Designing a nanobody against 5-hydroxyisourate hydrolase

The target was 5-hydroxyisourate hydrolase from Actinomycetota.

Target sequence: MSKLSTHILNTSNGLPAAGVKVTYRANGVIVASALTNSDGRVENLLNGAALTTGKHTLTFEVSGYFAAQEQESFFSDINVDFLVNDLNRNYHVPLLLSPFSFTTYRGS

Starting nanobody, numbered sequentially along the chain: QLQLVESGGGLVQAGGSMRLSCAASGTLDNYFIGWHRQAPGKQRELVAKIILDTIDYDDSVKGRFTISRDNTKNTVYLQMNSLKVEDTAVYYCAAIDLDDISKRYWGQGTQVTVSS

Backbone model:
Amino acid sequence: MSKLSTHILNTSNGLPAAGVKVTYRANGVIVASALTNSDGRVENLLNGAALTTGKHTLTFEVSGYFAAQEQESFFSDINVDFLVNDLNRNYHVPLLLSPFSFTTYRGS
Amino acid sequence: QLQLVESGGGLVQAGGSMRLSCAASGTLDNYFIGWHRQAPGKQRELVAKIILDTIDYDDSVKGRFTISRDNTKNTVYLQMNSLKVEDTAVYYCAAIDLDDISKRYWGQGTQVTVSS
């Protein structure tokens, strides 16, 4: 079974970002929502669903996370759209997050 | 496991300059690289970072500090100019594996003391 995972690191302090809500949509349809665990991870957002081709979206609700840290942030939600063309692999989409910038990429 | 060793700290007068080095035991390709500092009674803060090909700085050090690396020596540098008393801290080099960001490595730290 393929996996879709994410991992959020707070790059301003170098620690995992726990308790961030991540919502996964496949071709516009919500498949799952989960909170990042104490290591900043969501291990599998497919939630038993088969991986499909097409447009996929992760939405990271980061404003509540920064508000809980009493930290100003530019972002409310961060949306990352990506394409899935190979159904026989895992997908890992990390987020390196700071209050006024982020980096994302296809991880291994 | 990647090991990091900081060096180059010490005492410097305000307005002066200092260069910190962070020697890695292996390649730093595909790592988030950062310099953090912790002043007495304060939380650790990131002051400079390299992520892939992007470099960024905390606002408190922009224009004064420069992060760089030498991939042939597996070494990261922090050039600190126009130093202020408030820059006094222990400085830590950090590396985070971009393939598995649970793998985080820290050096032991090097003390920087800026006197007036």

All structures and effects were computed rather than measured, with designs compared by how their predicted interfaces scored.

The first mutant combined p.Phe32His in the binder's CDR1 loop with p.Ile96Tyr in CDR3. The starting design, which served as the initial baseline, could not be placed reliably on the target, so neither old residue had known partners. The predicted effect was negative. Both edits added polar groups at hydrophobic positions, but the mutant's placement was also uncertain, and no contact explained the loss.

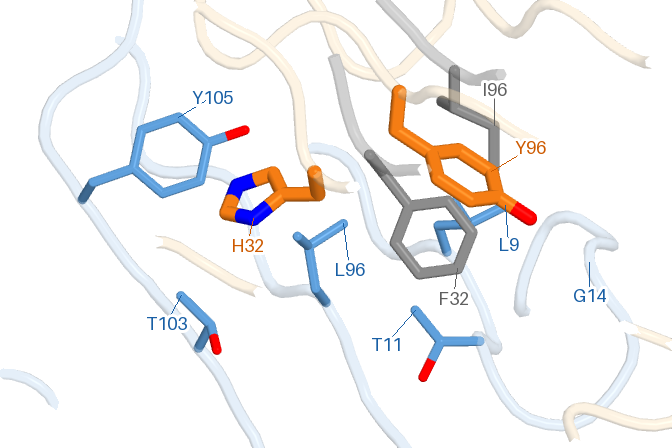
Binder edits p.Phe32His and p.Ile96Tyr, with old side chains in gray, new ones in orange, and target residues including Leu9, Thr11 and Leu96 in blue. In every panel, a dashed line is a polar contact in that particular model; the discussion ignores those that don't recur across predictions.

The edits p.Leu98Trp and p.Ile101His replaced two aliphatic CDR3 residues, whose partners were likewise unknown, with aromatic ones. This mutant scored below the baseline. Without a dependable model of the complex, neither the added bulk nor the added polarity could be identified as the cause.

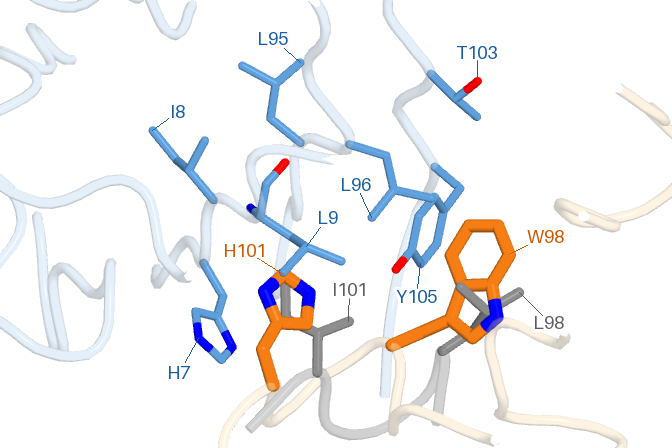
Binder edits p.Leu98Trp and p.Ile101His, with target His7, Leu9, Leu96 and Tyr105.

Also in CDR3, p.Ile96Val removed a methyl group and p.Arg104Lys exchanged one positive side chain for another. Neither old residue had assignable contacts. Predicted affinity fell, and the binder's position remained too uncertain to suggest why.

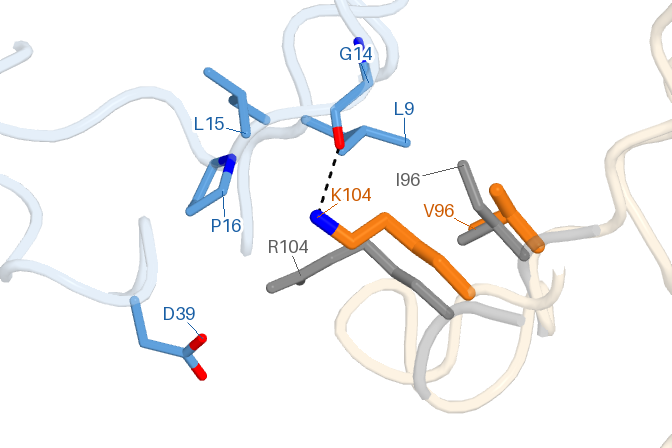
Binder edits p.Ile96Val and p.Arg104Lys, with target Leu9, Gly14 and Pro16.

The pair p.Asp100Ser and p.Ser102Asp moved a negative charge along CDR3, between two positions with no established partners. It was predicted to be damaging. Again no trustworthy contacts emerged, and the starting design remained the baseline.

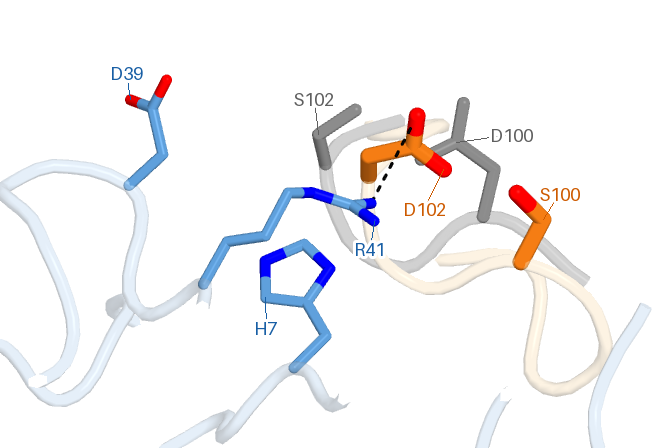
Binder edits p.Asp100Ser and p.Ser102Asp, with target His7, Asp39 and Arg41.

The next mutant carried p.Ile101Leu and p.Arg104Trp, shifting a side-chain branch and trading a positive charge for an indole ring at two CDR3 sites whose contacts were undefined. Predicted affinity rose, and this became the baseline. The binder now had a credible position, with its Leu101 against target His7, Leu9 and Leu96, and its Trp104 against target Leu9, Thr11 and Gly14. Covering the two leucines on the target's strands probably supplied a hydrophobic anchor, although this mutant did not separate the contributions of the edits.

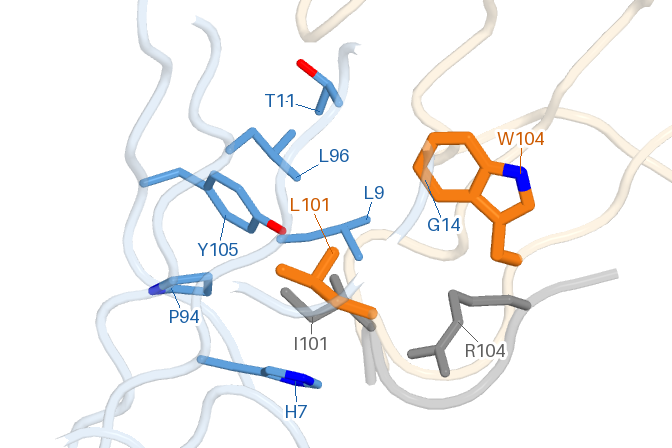
Binder edits p.Ile101Leu and p.Arg104Trp, with target His7, Leu9, Thr11, Gly14 and Leu96.

In that baseline, binder Asp99 formed a hydrogen bond with target Ser108, while binder Ser102 only grazed target His7 and Arg41. The CDR3 edits p.Asp99Ile and p.Ser102Thr produced a large predicted loss, and the binder could no longer be placed reliably. An isoleucine side chain cannot form the aspartate's hydrogen bond, which may have mattered, but the threonine could also have disturbed the loop.

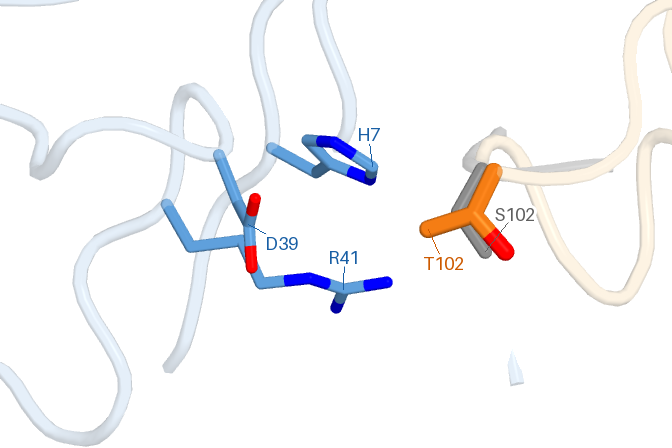
Binder edit p.Ser102Thr, with target His7, Asp39 and Arg41.

The single edit p.Leu52Ile altered a CDR2 residue that rested against target Tyr105. It was predicted to be tolerated, with essentially no change, and was not carried forward. The isoleucine made no consistent contact with the target, suggesting that this particular contact with the tyrosine contributed little.

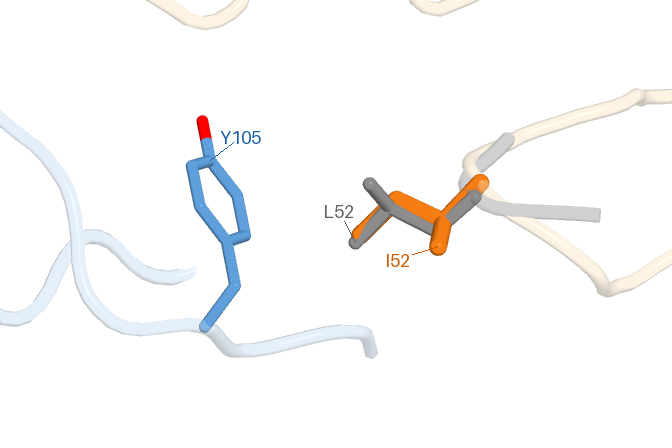
Binder edit p.Leu52Ile, with target Tyr105.

Another CDR2 mutant joined p.Lys49Arg to p.Leu52Val. The lysine had donated a hydrogen bond to target Ser101, and the leucine had touched target Tyr105. The mutant scored far below the baseline and had no well-defined binding position. Since the leucine's contact had seemed dispensable, suspicion fell on arginine's bulkier charged group, but neither edit was tested alone.

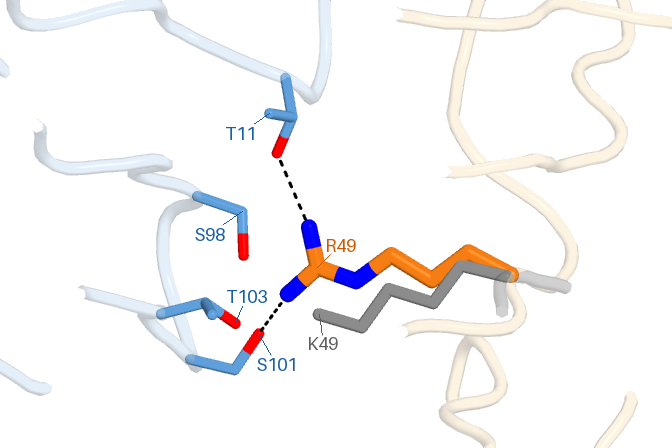
Binder edit p.Lys49Arg, with target Thr11, Ser98, Ser101 and Thr103.

The edits p.Ile51Val and p.Asp53Gly made two CDR2 residues smaller. The isoleucine had contacted target Leu96 and Thr103, whereas the aspartate had no persistent partner. The predicted effect was positive, and both edits entered the baseline. Binder Val51 touched only target Thr103, and the glycine made no stable contact. Elsewhere, binder Lys49 gained a hydrogen bond to target Thr103, while binder Leu46 and Asp56 met target Phe100 and Ser101, respectively. A less bulky, more flexible loop may have let these residues settle closer to the target.

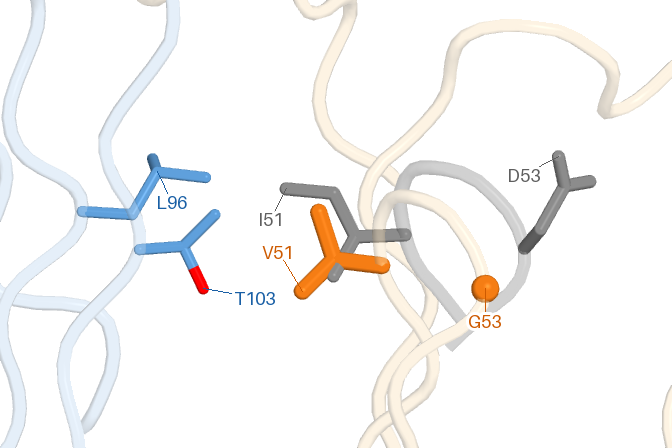
Binder edits p.Ile51Val and p.Asp53Gly, with target Leu96 and Thr103.

Next came p.Asp58Met in CDR2 with p.Leu98Phe in CDR3. The aspartate had lain against target Phe100, and the leucine had both packed against target Tyr105 and made a backbone hydrogen bond to it. Predicted affinity fell sharply, leaving no reliable view of the new contacts. A rigid phenyl ring may have fitted poorly beside the tyrosine, although the methionine could equally have contributed.

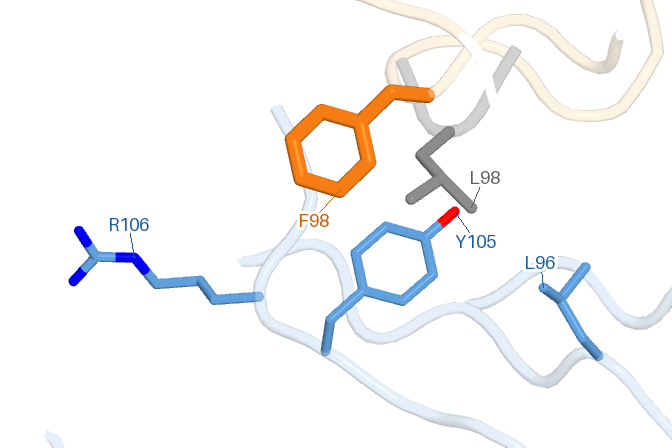
Binder edit p.Leu98Phe, with target Leu96, Tyr105 and Arg106.

The edits p.Leu101Val and p.Trp104Tyr shrank the CDR3 side chains that together covered target His7, Leu9, Thr11, Gly14 and Leu96. They were predicted to be severely damaging. The valine touched target His7 and Pro16 but neither leucine, and the tyrosine found no lasting partner. The whole binder shifted: its Phe32 moved from target Leu96 to target Leu9 and Gly14, and its His36 lost a hydrogen bond to the backbone of target Thr11. The smaller pair apparently could not fill the hydrophobic surface in the previous orientation.

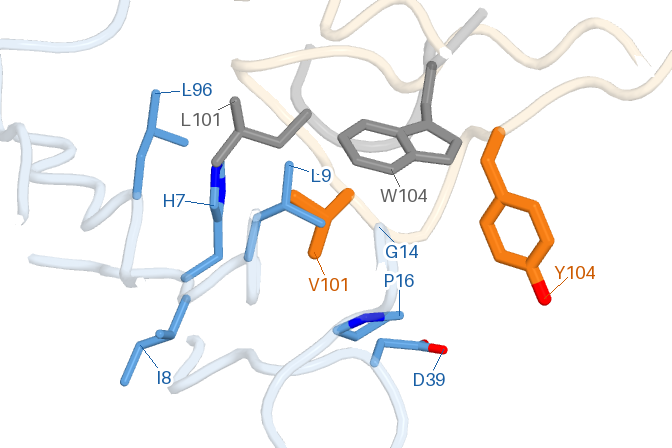
Binder edits p.Leu101Val and p.Trp104Tyr, with target His7, Leu9, Pro16 and Leu96.

With p.Leu98Met, the CDR3 leucine lying against target Tyr105 became an unbranched residue. The predicted effect was strongly negative. Methionine kept the backbone hydrogen bond to the tyrosine but lost the packing. Binder Phe32 and Leu46 also lost contact with target Thr11, and new interactions, including a salt bridge from binder Asp100 to target Arg41, did not compensate. This single edit suggested that leucine's shape mattered here, beyond its hydrophobicity.

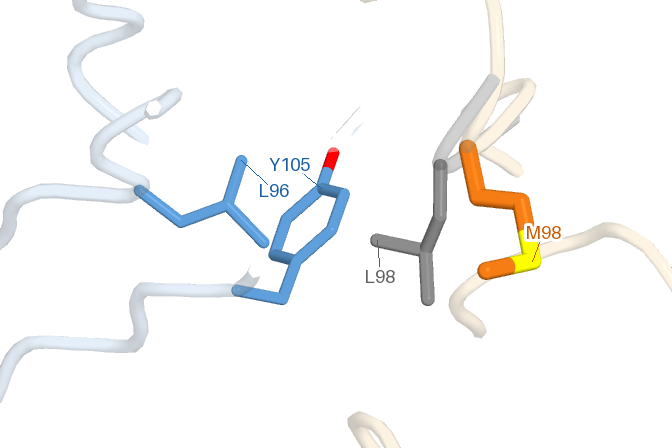
Binder edit p.Leu98Met, with target Leu96 and Tyr105.

The following mutant paired p.Phe32Ser in CDR1 with p.Lys49Val in CDR2. The phenylalanine had covered target Thr11 and Leu96, and the lysine had hydrogen-bonded to target Ser101 and Thr103. A large predicted loss followed, and the arrangement of the complex became uncertain. Serine offers little nonpolar surface and valine's side chain cannot bond to hydroxyl groups, so either edit could have been responsible.

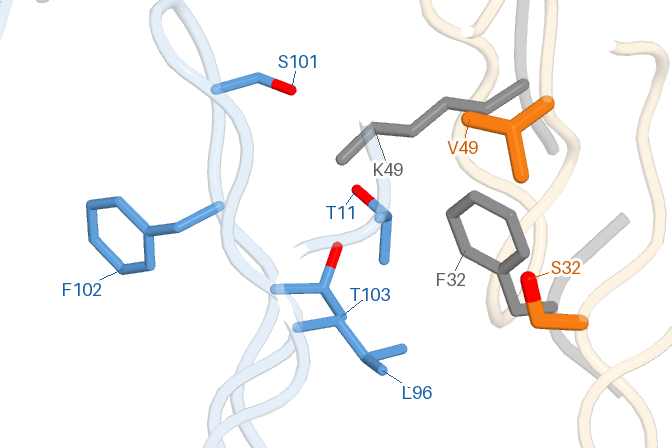
Binder edits p.Phe32Ser and p.Lys49Val, with target Thr11, Leu96, Ser101 and Thr103.

In CDR3, p.Leu98Ile changed the residue against target Tyr105, and p.Ser102Ala changed one that lightly brushed target His7. The mutant scored far below the baseline and could not be positioned with confidence. Isoleucine branches closer to the backbone than leucine, so a poor fit would agree with the shape preference inferred from methionine. Loss of the serine hydroxyl remained another possible cause.

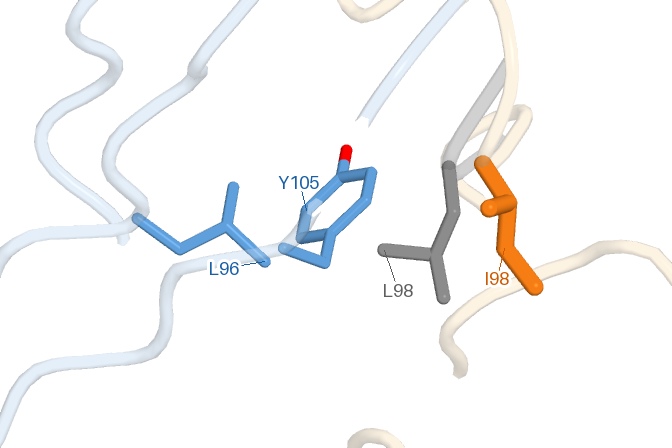
Binder edit p.Leu98Ile, with target Leu96 and Tyr105.

The edit p.Phe32Thr removed the CDR1 ring that contacted target Thr11 and Leu96, while p.Val51His placed a polar ring at the CDR2 site touching target Thr103. Predicted affinity fell steeply, and no dependable contacts could be assigned. Every mutant lacking binder Phe32 had lost ground, consistent with a need for its nonpolar ring, but each had also carried a second edit.

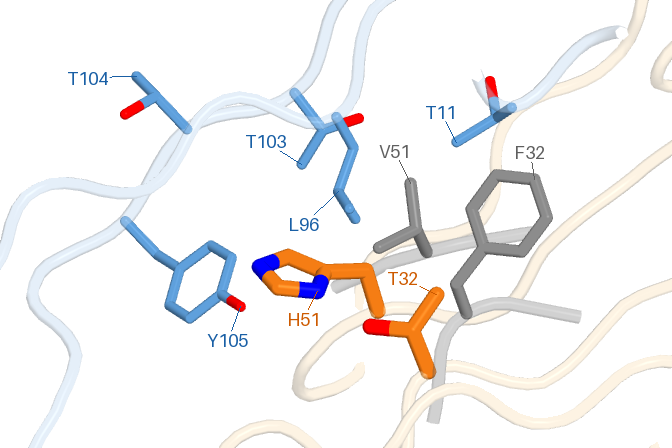
Binder edits p.Phe32Thr and p.Val51His, with target Thr11, Leu96 and Thr103.

The CDR1 edit p.Tyr31His replaced a residue with no regular contact on the target. It was predicted to be advantageous and joined the baseline. The histidine had no regular partner either, and binder Leu46 lost its contact with target Thr11. The contacts therefore did not explain the gain.

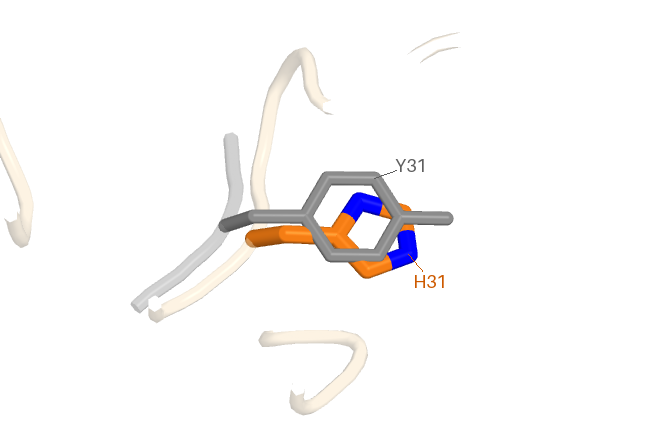
Binder edit p.Tyr31His, with no target residue near enough to be drawn.

The edit p.Leu101Ile restored the starting residue at the CDR3 position contacting target His7, Leu9 and Leu96. The result was a predicted loss, so leucine was retained. Isoleucine reached the same residues, but binder His36 no longer touched target Ser12. Branching next to the backbone, a feature shared with the valine tried earlier, probably gave a poorer fit to this surface.

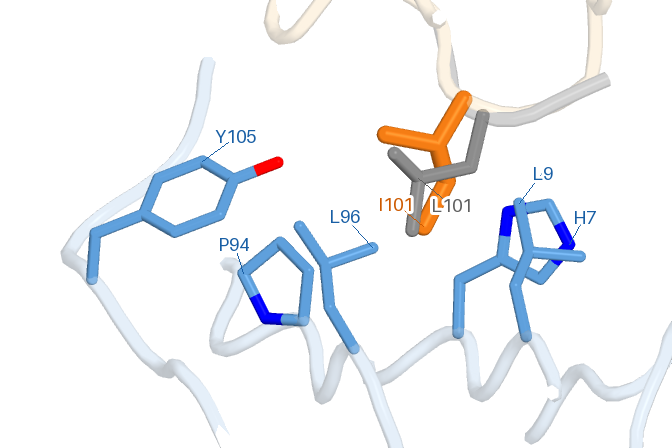
Binder edit p.Leu101Ile, with target His7, Leu9, Pro94 and Leu96.

The edit p.Ile33Leu in CDR1 was combined with p.Ile96Val in CDR3. Binder Ile33 had no sustained target contact, and binder Ile96 lay against target Leu9. The pair gave a large predicted gain and was kept. The new leucine still had no consistent partner and the valine still touched target Leu9, so the contacts offered no explanation, though subtle repacking within the binder was possible. The same valine edit had accompanied p.Arg104Lys in a predicted loss on the starting design, and it could not be credited alone.

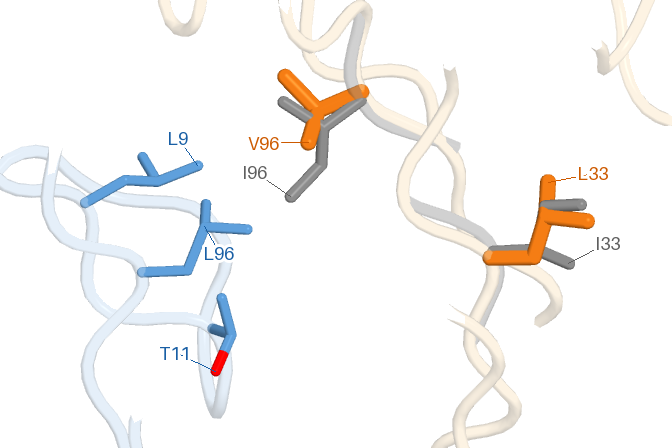
Binder edits p.Ile33Leu and p.Ile96Val, with target Leu9, Thr11 and Leu96.

This mutant was the best design overall, scoring far above the start with a confidently predicted interface. It carried p.Tyr31His, p.Ile33Leu, p.Ile51Val, p.Asp53Gly, p.Ile96Val, p.Ile101Leu and p.Arg104Trp.

Final sequence: QLQLVESGGGLVQAGGSMRLSCAASGTLDNHFLGWHRQAPGKQRELVAKIVLGTIDYDDSVKGRFTISRDNTKNTVYLQMNSLKVEDTAVYYCAAVDLDDLSKWYWGQGTQVTVSS

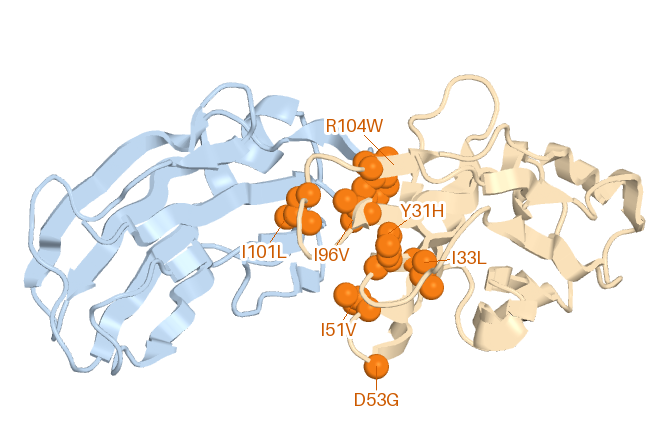
The whole final complex, with the target in pale blue, the binder in pale orange, and side chains that differ from the start as orange spheres.

The predictions favored a binder that covered target Leu9 and Leu96 with closely fitting hydrophobic side chains. Binder Leu101 spanned both, binder Trp104 and Val96 met target Leu9, and binder Phe32 lay over target Leu96 and Thr11. Binder Leu98 engaged target Tyr105 through both packing and a backbone hydrogen bond. The clearest evidence, from single edits, was for leucine at binder positions 98 and 101, whereas position 52 accepted either leucine or isoleucine.

Around this core, the favored design kept hydrogen bonds from binder Lys49 to target Ser101, from binder Asp99 to target Ser108, and from binder His36 to the backbone of target Thr11, with the binder's framework Trp106 against target Asn13. The predictions also preferred the binder's small Val51 and Gly53 as a pair, Leu33 together with Val96, and His31, even though several of these residues made no steady contact. They argued against methionine at binder position 98, isoleucine at 101, and shrinking 101 and 104 together. Less certainly, because the edits came in pairs, they disfavored small polar residues at binder position 32 and replacement of the hydrogen-bonding side chains at 49 and 99.